# Interface determinants of a nanobody against a bacterial acyltransferase domain

## The starting design and its site

The target was a phospholipid/glycerol acyltransferase domain-containing protein from the Bacteroidota/Chlorobiota group, and the binder was a nanobody. Structures and outcomes alike were computed, not measured: the binding effects described here are plausible, but they remain predictions. Residues are numbered sequentially along each chain.

Target: MALVDFSLILSLFYYLHSKIHFLVNFIQAKEHPLYLWFFYYVTAYLLKRRFNRVHIEVEYYPSKNTSTLFYLNHNYWWDALMPNYLNRRFFRQKARGMMDIRELKKYPFFTKIGAFSVDVEQPKTSIYSLKYALNHLQTANASLYIFPEGEIVPVHSGPLQFKRGLKWLQTQASFVDLVPIAIYIDYSKSSKPNLHINIGSELLPDENHSRYLEKKLALIKNRLHPSK

Starting design: EVQLVESGGGLVQPGGSLRLSCVGSGRTSDTLAWGWYRQAPGQEPEFLARIRWDGRTKYADSVKGRFTISRDLAKSTVYLQMDYLKPEDTAVYYCNAFVRGSLEPAWGQGTQVTVSS

In the predicted complex, all three CDRs of the binder met the target. L32 and A33 (CDR1) and F98 (CDR3) gathered around target F175, with F98 also reaching L134, Q138 and Q172 on target helices. The CDR3 residues R100, G101 and S102 hydrogen-bonded to Q138, and P105 lay against Q172. In CDR2, R50 and K58 formed salt bridges with E202, R52 formed one with D177, R56 hydrogen-bonded to S63, and W53 packed on N65. Framework residue F47 rested on P205 and D206.

Each round below was compared with the parent sequence, meaning the best design up to that point.

## CDR1 and CDR3 around F175

If A33→L (CDR1), Y59→V (CDR2) and F98→Y (CDR3) were made together in round 1, the binder was predicted to bind the target far worse, so the starting design remained the parent sequence. A33 and F98 had both packed on F175, while Y59 only grazed L204. The variant had no dependable modelled placement, so its new contacts cannot be read. Tyrosine's added hydroxyl may have been unwelcome near L134 and F175, but the three replacements were not separated.

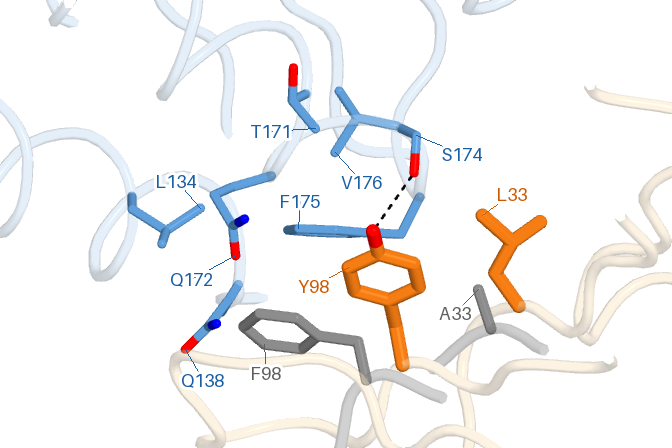
Round 1, A33→L and F98→Y, with the old side chains in gray, the new ones in orange and target residues, including L134, Q138, Q172 and F175, in blue. Dashes in these pictures mark polar contacts in a single prediction; a bond that most other predictions lack is treated as absent in the text.

## CDR2 and the end of CDR3

The predicted consequence of R52→T (CDR2), R100→Q and P105→K (both CDR3) in round 2 was strengthened binding, and this variant became the parent sequence. T52 lost the packing on T66 and the salt bridge with D177, but neighboring R56 took up both, giving up its bond to S63. Q100 kept the side-chain hydrogen bond to the backbone of Q138. K105 packed on T171 as well as Q172, and added hydrogen bonds to both. Lysine's greater hydrogen-bonding capacity than proline's probably helped, though the gain belongs to the set.

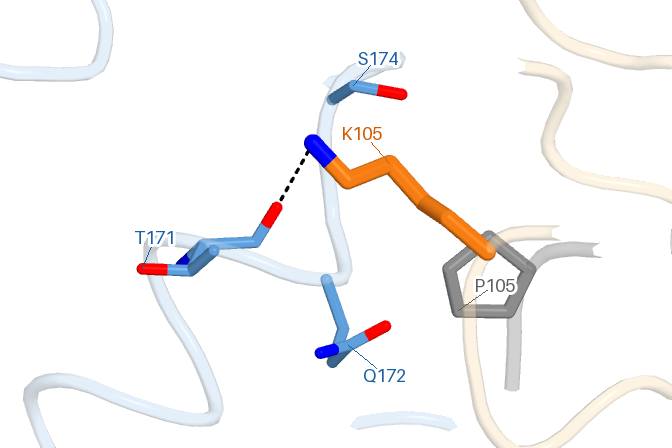
Round 2, P105→K, shown with target residues T171, Q172 and S174.

Versus the parent sequence, the round 3 combination of L32→F (CDR1), T52→N (CDR2) and K105→P (CDR3) was predicted to bind far worse, and it was not carried forward. The parent's L32 packed on Q138 and F175, T52 made slight contact with F175, and K105 held T171 and Q172. No reliable pose emerged for the variant. Proline's return removed hydrogen-bonding capacity at 105, a possible contributor, but the shares of the three replacements are unknown.

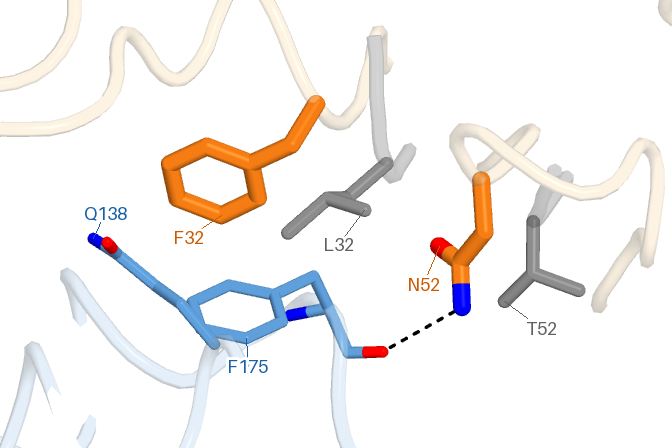
Round 3, L32→F and T52→N, shown with target residues Q138 and F175.

## CDR3 alongside Q138

Bearing G101→P, S102→V and E104→D, all in CDR3, the round 4 binder was predicted to bind the target far less strongly, and the parent sequence stood. G101 and S102 had each used their backbone to hydrogen-bond to Q138, while E104 barely met Q172. The variant's pose was too uncertain to show what replaced these bonds. Proline's restricted backbone may have disturbed the pairing with Q138, although that effect was not isolated.

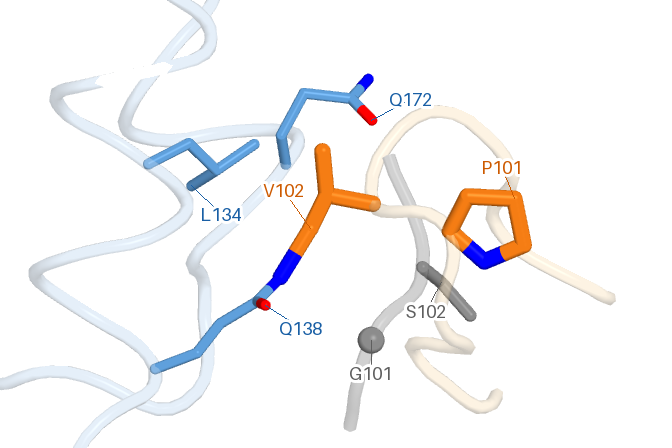
Round 4, G101→P and S102→V, shown with target residues L134, Q138 and Q172.

## CDR2 beside N65

Judged against the parent sequence, W53→Q (CDR2), the only replacement in round 5, was predicted to confer improved binding to the target, and it was carried forward. W53 had packed on N65, whereas Q53 made no lasting contact. Elsewhere, R50 gained packing on S174. A large aromatic side chain may simply have been a poor match for polar N65, but the contacts explain the gain only in part.

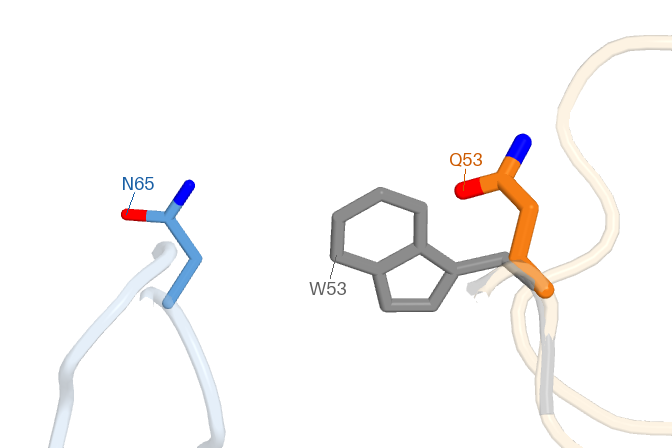
Round 5, W53→Q, shown with target residue N65.

## R50 and the body of CDR3

If R50→S (CDR2), F98→I and E104→T (both CDR3) were made together in round 6, the binder was predicted to bind the target far worse, and the parent sequence was kept. R50 had packed on S174 and hydrogen-bonded through its side chain to that residue's backbone. F98 had touched L134, Q138, Q172 and F175, and E104 had only skimmed Q172. The variant's modelled position was not trustworthy. Losing arginine's charge and length and phenylalanine's aromatic ring may both have hurt.

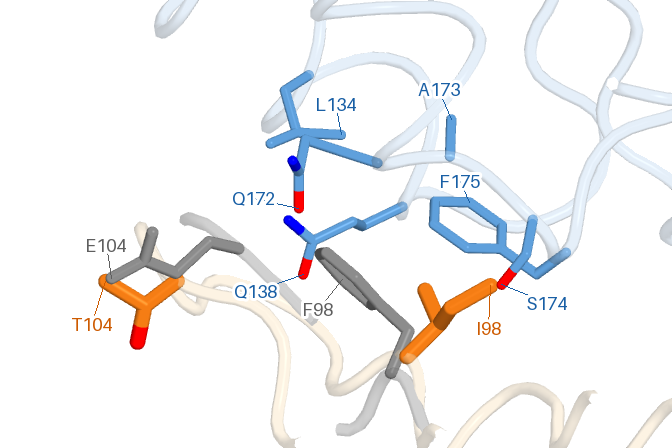
Round 6, F98→I and E104→T, with the variant laid onto the earlier design's pose near target residues L134, Q138, Q172 and F175.

The predicted consequence of R50→P (CDR2), G101→W and L103→S (both CDR3) in round 7 was severely weakened binding, and the parent sequence did not change. R50 had served S174 as before, G101 had given Q138 a backbone hydrogen bond, and L103 had packed on K131. Again, no pose could be relied upon. Tryptophan is far bulkier than glycine, which may have crowded the contact with Q138, but the round cannot assign blame.

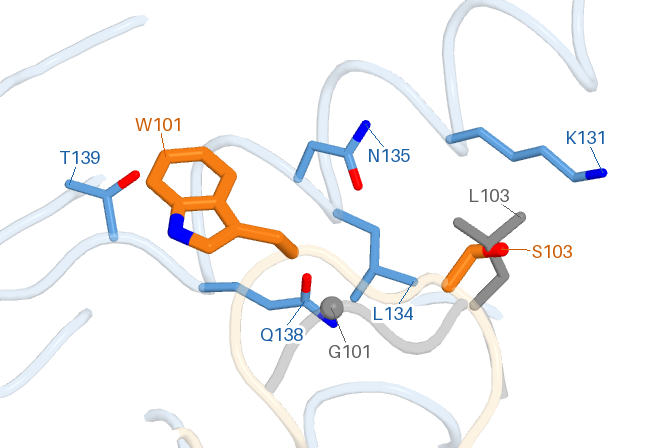
Round 7, G101→W and L103→S, shown with target residues K131, L134, N135, Q138 and T139.

## Position 105 and the E202–L204 loop

Versus the parent sequence, K105→P (CDR3), tested alone in round 8, was predicted to bind worse, and it was dropped. P105 kept packing on Q172 but lost the packing on T171 and the hydrogen bonds to both residues. R50 also lost its packing on S174. The likely reason is proline's smaller hydrogen-bonding capacity. This single replacement supports the view that lysine had contributed to round 2.

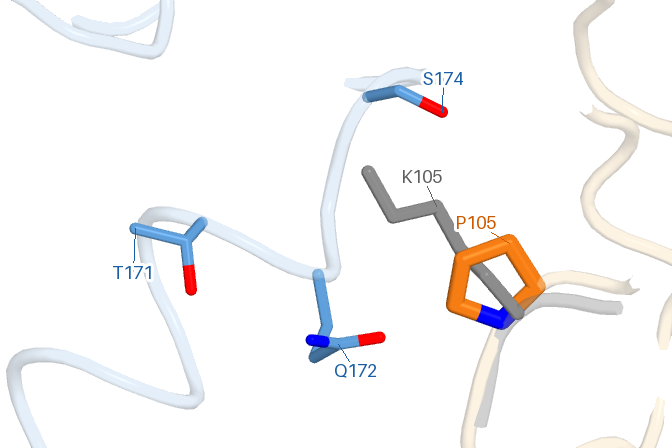
Round 8, K105→P, shown with target residues T171, Q172 and S174.

Bearing K58→L (CDR2), Q100→R and K105→L (both CDR3), the round 9 binder was predicted to bind the target more strongly, and it became the parent sequence. L58 gave up the salt bridge with E202 but packed on E202 and L204, where F47 also gained contact. R100 kept the side-chain bond to the backbone of Q138. L105 lost the side-chain bond to T171, yet retained its packing and its backbone bond to Q172. Leucine's nonpolar side chain plausibly suited L204, but the three effects were not separated.

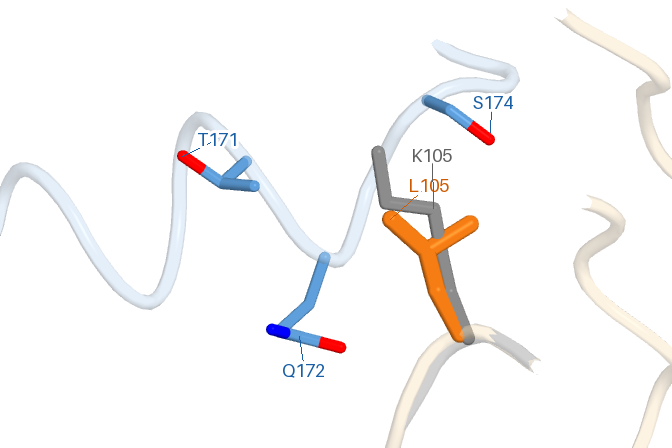
Round 9, K105→L, shown with target residues T171, Q172 and S174.

## CDR1 and CDR3 around Q138

Judged against the parent sequence, L32→I (CDR1), R100→L and L103→I (both CDR3) in round 10 were together predicted to confer greatly diminished binding to the target, and none was kept. I32 left Q138 and F175 for a faint touch on N65. L100 packed on T139 and A140 instead of hydrogen-bonding to Q138, and I103 no longer packed on K131. Leucine's side chain cannot hydrogen-bond as arginine's does, which probably accounts for part of the loss.

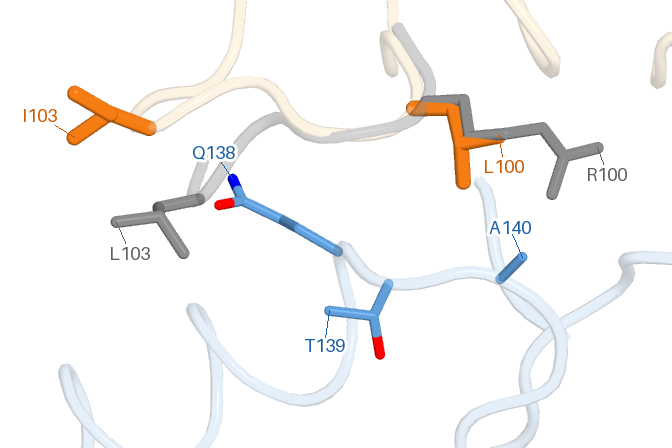
Round 10, R100→L and L103→I, with the old binder laid onto the new pose near target residues Q138, T139 and A140.

If L58→D (CDR2), S102→F and E104→R (both CDR3) were made together in round 11, the binder was predicted to bind the target far worse, and the parent sequence remained. L58 had packed on E202 and L204, S102 had offered Q138 a backbone hydrogen bond, and E104 had little contact with Q172. The variant could not be placed with confidence. An aspartate facing E202 would probably be repelled, though the other two replacements may also have mattered.

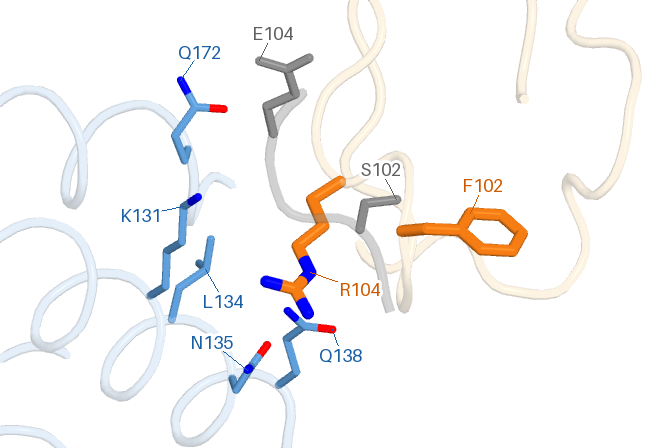
Round 11, S102→F and E104→R, with the variant laid onto the earlier design's pose near target residues K131, L134, Q138 and Q172.

The predicted consequence of L32→D (CDR1), the sole replacement in round 12, was severely weakened binding, and L32 was retained. D32 still packed on F175 but lost Q138. T52 also lost F175, and R56 lost its packing on T66. A charged side chain was probably a poor substitute for a nonpolar one against the aromatic ring of F175.

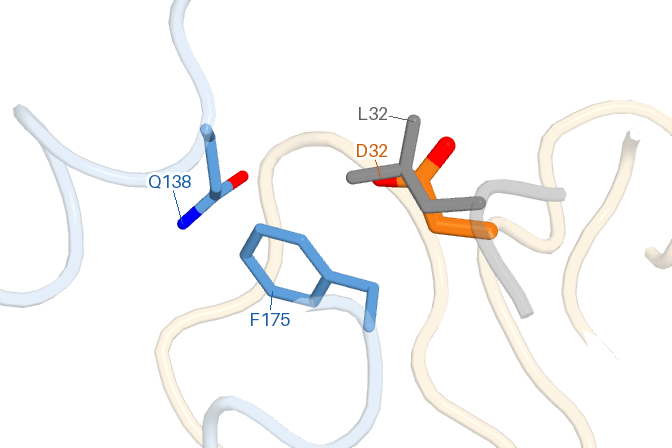
Round 12, L32→D, shown with target residues Q138 and F175.

## R50 and the surrounding loops

Versus the parent sequence, R50→E, Y59→H (both CDR2) and L103→N (CDR3) in round 13 were together predicted to bind far worse, and they were discarded. The parent's R50 hydrogen-bonded to the backbone of S174 and V176, packed on S174 and formed a salt bridge with E202. The variant adopted a different pose, with E50 paired with R223 and N103 contacting K215, A218 and N222. Reversing the charge opposite E202 probably disfavored the original arrangement.

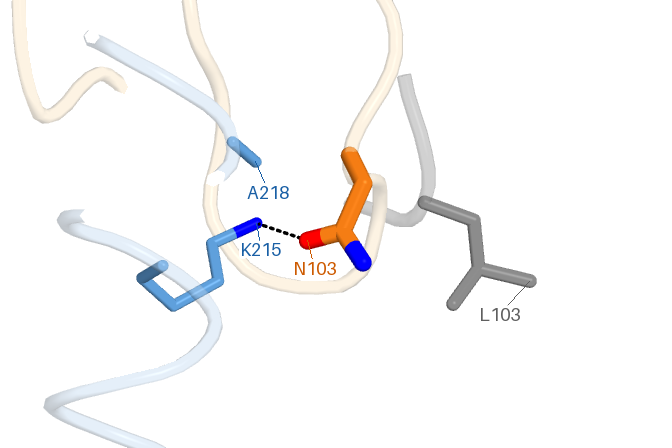
Round 13, L103→N, with the old binder laid onto the new pose near target residues K215 and A218.

Bearing A33→T (CDR1), S102→H and E104→R (both CDR3), the round 14 binder was predicted to bind the target less strongly, and the parent sequence was kept. T33 still packed on S174 and F175, H102 kept its backbone bond to Q138, and R104 barely met Q172, as E104 had. Only T52's packing on F175 disappeared. These contacts do not adequately explain the loss.

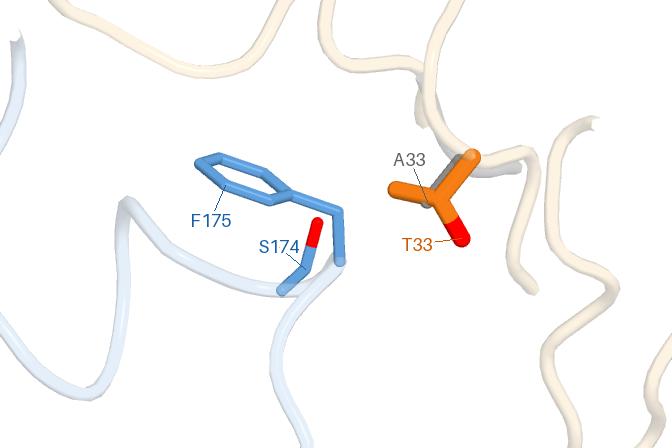
Round 14, A33→T, shown with target residues S174 and F175.

Judged against the parent sequence, R50→K (CDR2), R100→N and G101→S (both CDR3) in round 15 were together predicted to confer greatly diminished binding to the target, and they were rejected. K50 kept its bonds to the backbone of S174 and V176 but lost the salt bridge with E202. N100 and S101 both lost Q138. Asparagine's shorter side chain may have failed to reach it, but the individual contributions remain unresolved.

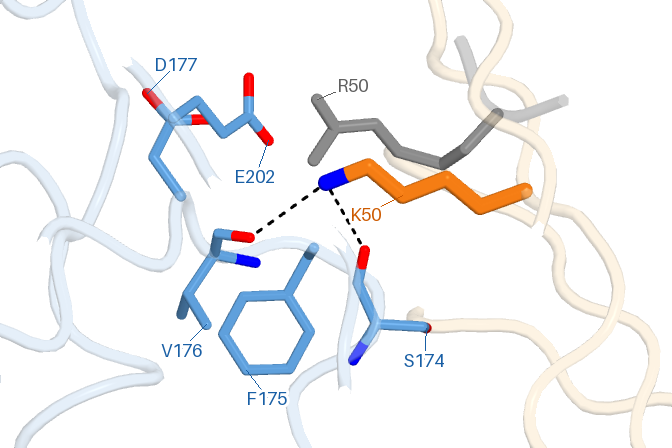
Round 15, R50→K, shown with target residues S174, F175, V176, D177 and E202.

## The complete interface

The round 9 variant was the overall best, predicted to bind far better than the starting design. It differed from that design by R52→T, W53→Q, K58→L and P105→L; position 100 had returned to arginine.

Final design: EVQLVESGGGLVQPGGSLRLSCVGSGRTSDTLAWGWYRQAPGQEPEFLARITQDGRTLYADSVKGRFTISRDLAKSTVYLQMDYLKPEDTAVYYCNAFVRGSLELAWGQGTQVTVSS

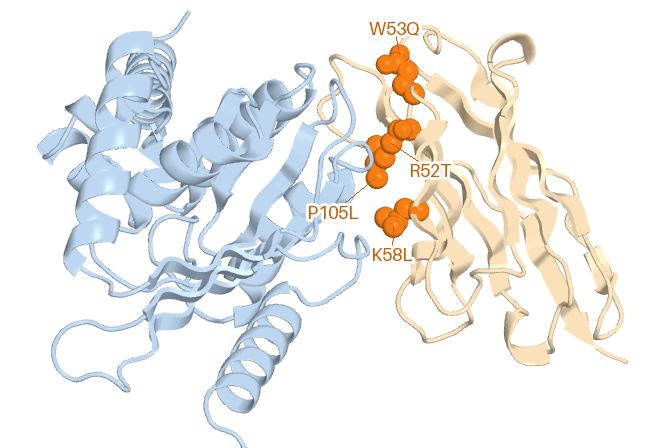
The whole final complex, with the target in pale blue, the binder in pale orange and the side chains that differ from the start as orange spheres.

## What this target wants from a binder

The predictions favor a nonpolar center around F175, supplied by L32, A33 and F98. Aspartate at 32 was costly by itself; the other replacements at these positions failed only in combinations, so their individual costs are uncertain. Beside it, Q138 favors a CDR3 that can hydrogen-bond through the backbones of G101 and S102 and through a polar side chain at 100. Arginine and glutamine both kept that last bond.

R50 appears valuable for joining S174, V176 and E202. Serine, proline, glutamate and lysine all accompanied large predicted losses there, though never alone. Leucine at 58 suits the E202–L204 loop, while an acidic residue there is a doubtful choice. At 105, lysine or leucine is favored over proline, with packing on T171 and Q172 and a backbone bond to Q172. A large aromatic at 53 is best avoided, and R56 can supply the salt bridge with D177 once R52 is gone. L103, packed on K131, is prudent to keep, since every round that changed it fared far worse, but its own contribution was never isolated.